The target is the copper chaperone PCu(A)C from Pseudomonadota.

Target sequence: MSIDIGRPWARFQDIGSREAAGFVTLTNKGQEADRLVKATSDIAEKTEIWGIKVVGAVARMHPCENGLNLPVDMAVELKPRGYHLFFQGLRKPLIRGQKIPVTLHFAKAAPHAIELEVEAEGLIGKDTLGQP

Starting minibinder sequence: GLKIPHPFEIEDDIEGTKKVIMSGDTSFFISPEEAPFLTPEERVEVIKGVLAIAIYNLSKIKNKTKEDREALANAKRLLAQVIANQ

All structures and binding outcomes described here are computed predictions, not measurements.

With lysine in place of the binder's Glu42, the predicted outcome is a large loss of affinity. Glu42, in helix 2, forms a salt bridge with the target's Arg11 and lies against its Pro80 and Arg81. The lysine candidate cannot be placed reliably on the target, plausibly because a positive charge now faces these arginines. The starting design stays.

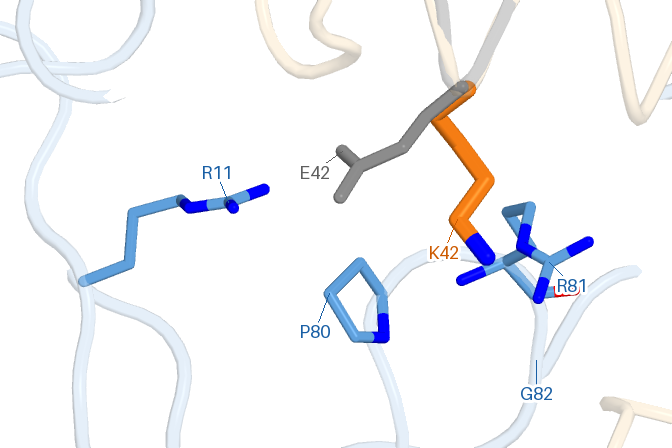
Lysine (orange) in place of binder Glu42 (gray), overlaid on the earlier design's pose, with target Arg11, Pro80 and Arg81 in blue. In every panel, a dashed line is a polar contact in that particular model; only those that persist from model to model count as bonds in the text.

After leucine goes in place of Thr17, the binder is predicted to bind more loosely. Either side chain at this helix 1 position meets the target's Gly56. Elsewhere, binder Ile30 gains contact with target Ala59, but binder Ser31 loses its backbone hydrogen bond to that residue, and binder Ile53 leaves target Val54. The bulkier leucine may shift the fit, and threonine is kept.

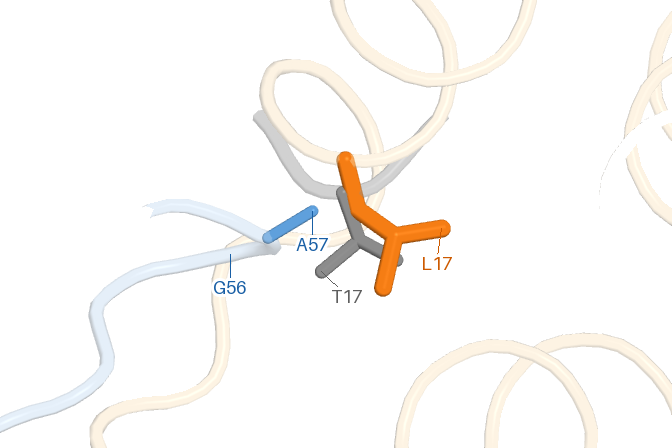
Leucine in place of binder Thr17, with target Gly56 and Ala57.

With tyrosine present in place of Val46, the binder's hold is expected to loosen greatly. Val46, in helix 2, rests against the target's Arg81. The candidate has no dependable bound arrangement, which suggests that a large aromatic ring does not fit here. Valine stays.

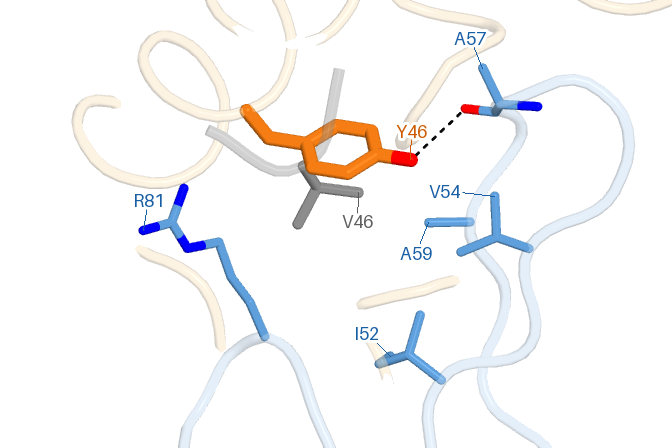
Tyrosine in place of binder Val46, with target Ile52, Val54, Ala59 and Arg81.

Once lysine stands in place of Leu38, the binder is predicted to bind far more loosely. This loop leucine covers the target's Pro80 and Arg81, whereas the lysine candidate's position on the target is uncertain. Losing a nonpolar contact and bringing positive charge near an arginine could both contribute. Leucine is retained.

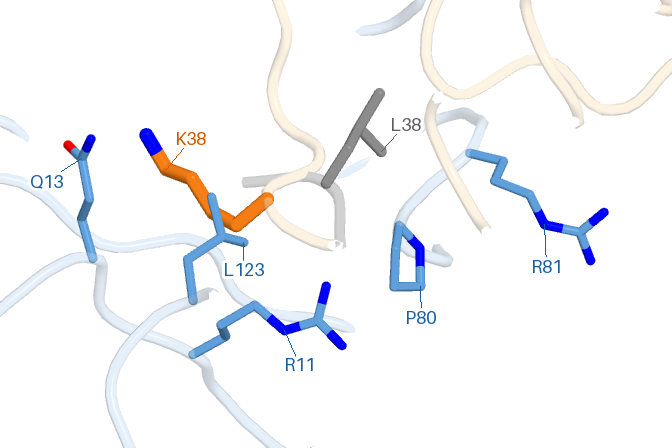
Lysine in place of binder Leu38, overlaid on the earlier design's pose, with target Arg11, Pro80 and Arg81.

The candidate with lysine in place of binder Phe28 is predicted to bind tighter than the starting design. Both residues at this loop position only graze the target's Ala57 and Val58, while elsewhere binder Phe37 gains contact with target Gln13. The local contacts do not explain the improvement, which may be indirect. Lys28 is carried forward in the best design so far.

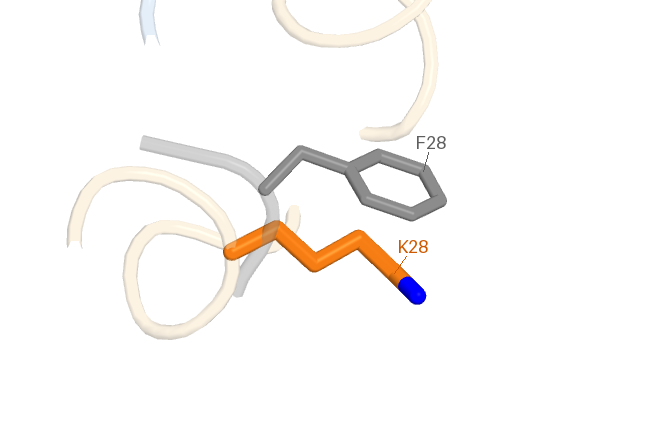
Lysine in place of binder Phe28, with no target residue near enough to draw.

For aspartate in place of the binder's Pro7, the prediction is a gain of affinity. In the best design so far, this loop proline only brushes the target's Ile52, whereas aspartate settles against target Tyr83. Removing proline's ring may let the backbone adjust, and a negative charge may suit the nearby target Lys79 and Arg81, though no salt bridge to them appears. Asp7 is carried forward with Lys28.

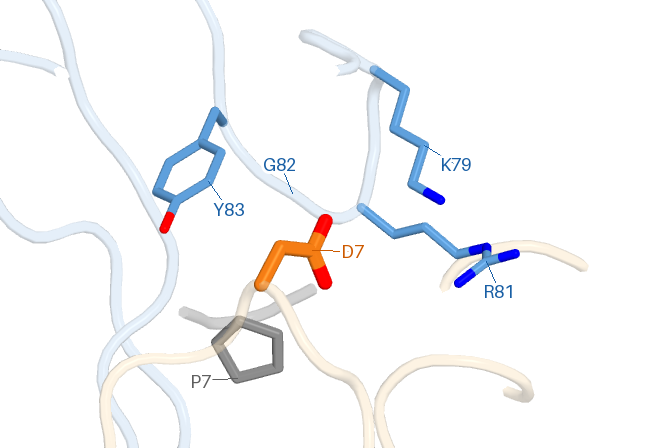
Aspartate in place of binder Pro7, with the old binder overlaid on the new pose, beside target Lys79, Arg81 and Tyr83.

After tyrosine goes in place of Thr39, the binder is expected to bind as before. Tyrosine keeps this loop position's contact with the target's Leu123, reaches its Arg11 and hydrogen-bonds to the backbone of its Glu121. These additions may only repay the cost of immobilizing a large side chain and displacing its water. Thr39 stays.

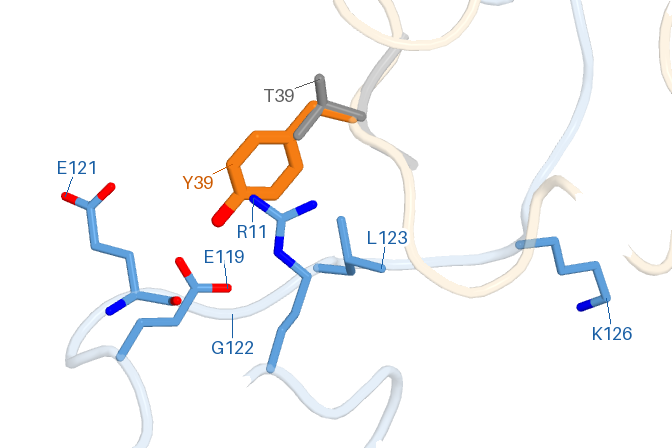
Tyrosine in place of binder Thr39, with target Arg11, Glu121 and Leu123.

With tryptophan present in place of Phe8, the binder's hold is expected to stay about the same. From this loop position, both rings lie against the target's Ile52 and Val54, and tryptophan adds a hydrogen bond to the backbone of target Arg81. The shared nonpolar contact seems to be what matters, and Phe8 remains.

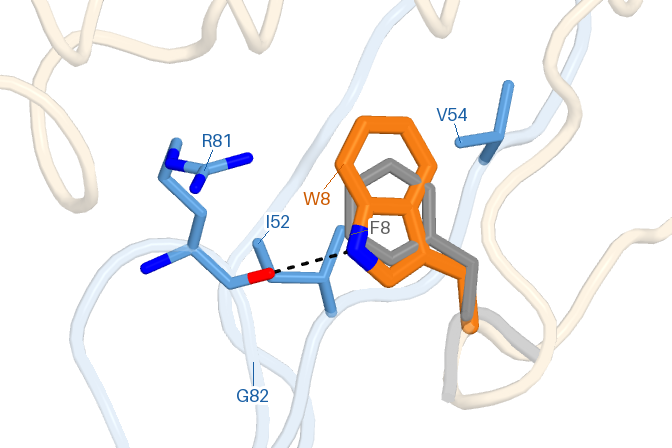
Tryptophan in place of binder Phe8, with target Ile52, Val54 and Arg81.

Once isoleucine stands in place of Lys28, the binder is predicted to bind much as before. Lysine skims the target's Ala57 and Val58, isoleucine skims only Val58, and binder Thr17 loses contact with target Ala57. Since a charged and a nonpolar residue fare alike, the earlier gain may owe more to removing phenylalanine than to adding charge. Lys28 is kept.

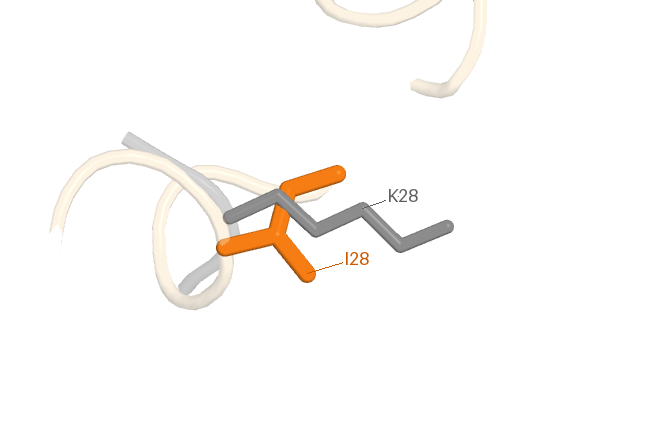
Isoleucine in place of binder Lys28, with no target residue close enough to show.

The candidate with tyrosine in place of binder Glu34 is predicted to bind tighter than the best design so far. The loop glutamate lies along the target's Arg60 and Met61 and hydrogen-bonds to the latter's backbone. Tyrosine instead nestles against target Ile52, Ala59 and Met61 and hydrogen-bonds to the backbone of target Pro80. Meanwhile, binder Glu33 gains a salt bridge with target Arg60, and binder Leu38 loses touch with target Arg81. A ring with a polar tip plausibly suits this nonpolar patch bordered by exposed backbone. Tyr34 joins Asp7 and Lys28.

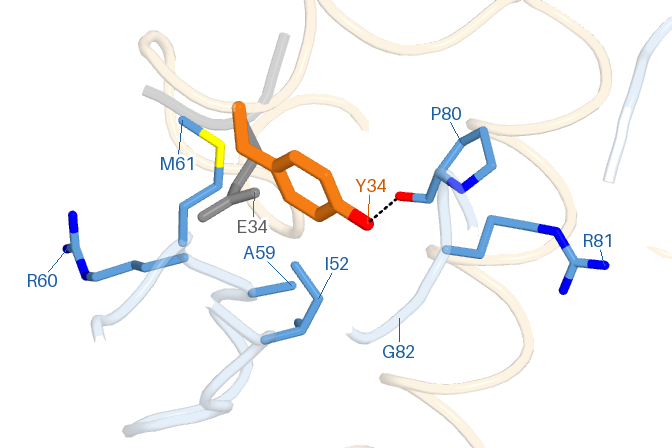
Tyrosine in place of binder Glu34, with target Ile52, Ala59, Arg60, Met61 and Pro80.

For valine in place of the binder's Ile10, the prediction is essentially no change in affinity. Either loop residue makes only glancing contact with the target's Val54, so shortening the side chain probably removes little from the interface. Ile10 stays.

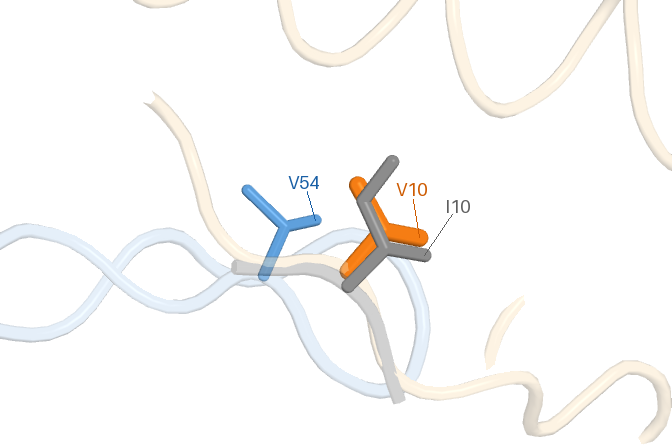
Valine in place of binder Ile10, with target Val54.

After arginine goes in place of Val20, the binder is predicted to bind about as well as before. From helix 1, arginine keeps valine's contact with target Ala57 and extends to target Val58, while binder Val50 gains contact with target Val54. However, binder Ser31 loses a hydrogen bond to the backbone of target Ala59, and binder Glu33 loses its salt bridge with target Arg60. These changes may cancel, and Val20 remains.

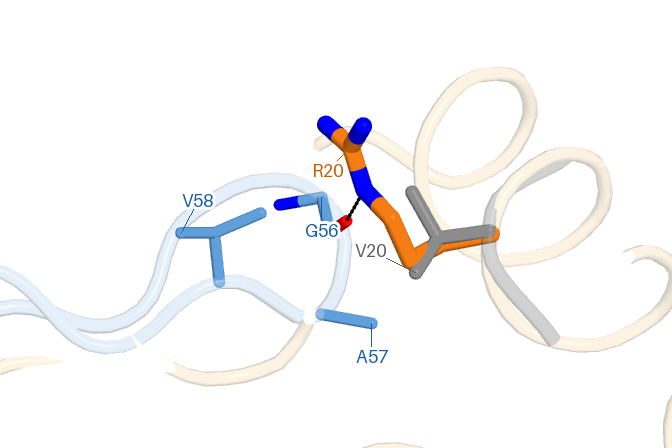
Arginine in place of binder Val20, with target Gly56, Ala57 and Val58.

With glutamine present in place of Gly16, the binder's hold is expected to remain steady. Glutamine reaches from helix 1 to the target's Gly56, which glycine hardly meets. Binder Asp13 gives up its own contact there, and binder Val50 gains one with target Val54. Contact appears to be merely redistributed, and Gly16 is kept.

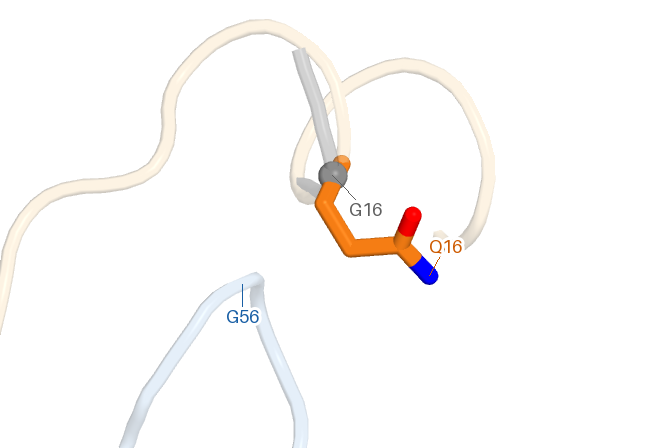
Glutamine in place of binder Gly16, with target Gly56.

Once methionine stands in place of Glu42, the binder is predicted to bind more loosely. Methionine preserves the contacts with the target's Pro80 and Arg81 but cannot form the salt bridge with its Arg11, and a new contact between binder Val50 and target Val54 does not compensate. A neutral residue fares worse here and the earlier positive one far worse, which suggests that the negative charge itself matters. Glu42 stays.

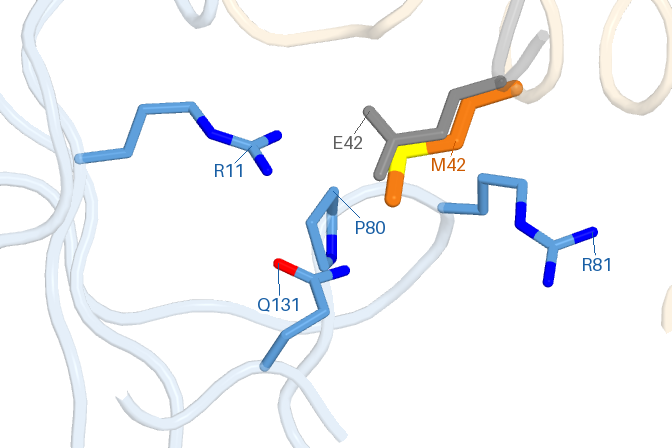
Methionine in place of binder Glu42, with target Arg11, Pro80 and Arg81.

The candidate with methionine in place of binder Val50 is expected to bind on a par with the best design so far. In helix 2, valine touches the target's Ala57, while methionine spans its Val54, Ala57 and Ala59. Binder Phe8, Ile10 and Phe29 also gain contacts, but binder Val20 and Ile53 lose theirs, and binder Glu9 loses its salt bridge with target Lys53. The longer side chain seems to rearrange the fit without improving it, so Val50 remains.

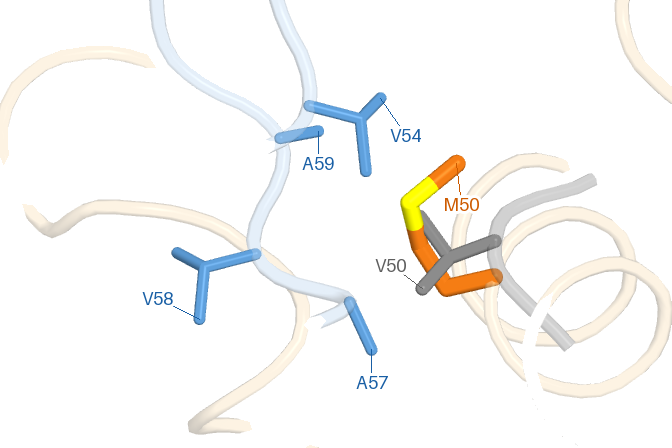
Methionine in place of binder Val50, with target Val54, Ala57 and Ala59.

For arginine in place of the binder's Ile53, predicted affinity is about unchanged. Isoleucine in helix 2 leans on the target's Val54, whereas arginine finds no lasting partner. Binder Ile4 takes up contact with target Val54, and binder Phe8 with target Arg81 and Gly82, while binder Asp13, Thr17 and Val20 lose contacts around target Gly56 and Ala57. Other residues can apparently cover for Ile53, which is nonetheless kept.

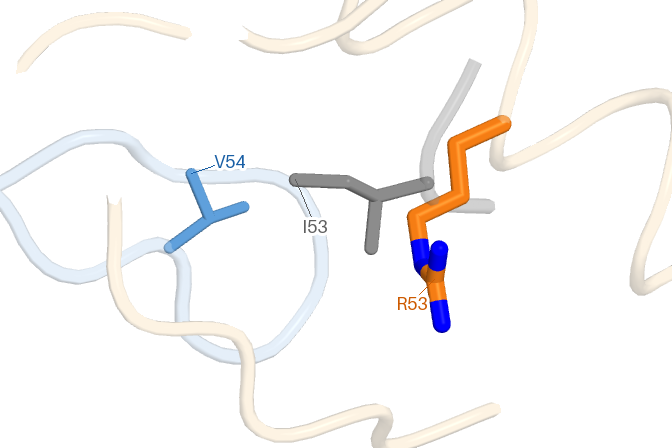
Arginine in place of binder Ile53, with target Val54.

After glutamine goes in place of Glu33, the binder is expected to bind as it did. This loop position trades its salt bridge with target Arg60 for contact with target Met61. Binder Ile21 reaches target Ala57, and binder Ser31 loses a hydrogen bond to the backbone of target Ala59. Unlike the salt bridge at binder position 42, this one looks replaceable. Glu33 stays.

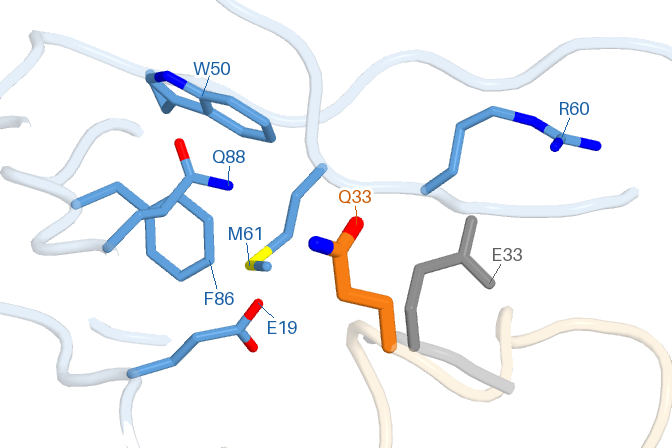
Glutamine in place of binder Glu33, with target Arg60 and Met61.

The best design overall carries aspartate in place of Pro7, lysine in place of Phe28 and tyrosine in place of Glu34. It is predicted to bind far better than the starting design, and its interface is modelled with confidence.

Final sequence: GLKIPHDFEIEDDIEGTKKVIMSGDTSKFISPEYAPFLTPEERVEVIKGVLAIAIYNLSKIKNKTKEDREALANAKRLLAQVIANQ

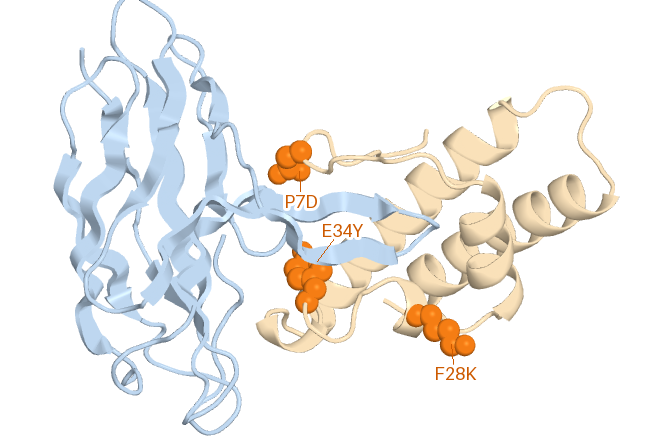
The whole final complex, with the target in pale blue, the binder in pale orange and the side chains that differ from the start as orange spheres.

Against this target, the predictions favor a binder that pairs its backbone with the target's strands: binder Glu9 and Glu11 along target Ile52 to Val54, and binder Phe29 and Ser31 at target Ala59. Aromatic side chains fill in around this pairing. Phenylalanine or tryptophan at binder position 8 covers target Ile52 and Val54, and tyrosine at 34 fits against target Ile52, Ala59 and Met61 while bonding to the backbone of Pro80. Binder Phe37, never varied, contacts a broad patch that includes target Ala20, Ala21 and Phe86.

Near the target's Arg11, Pro80 and Arg81, the predictions favor a negative charge at binder position 42, nonpolar leucine at 38 and compact valine at 46. Elsewhere in the binder, they prefer aspartate to proline at 7, and lysine or isoleucine to phenylalanine at 28. They argue against lysine at 38 or 42, a neutral methionine at 42, tyrosine at 46 and leucine at 17. Binder positions 10, 16, 20, 33, 39, 50 and 53 tolerate the substitutions tried without benefiting, so an added contact does not by itself mean tighter predicted binding.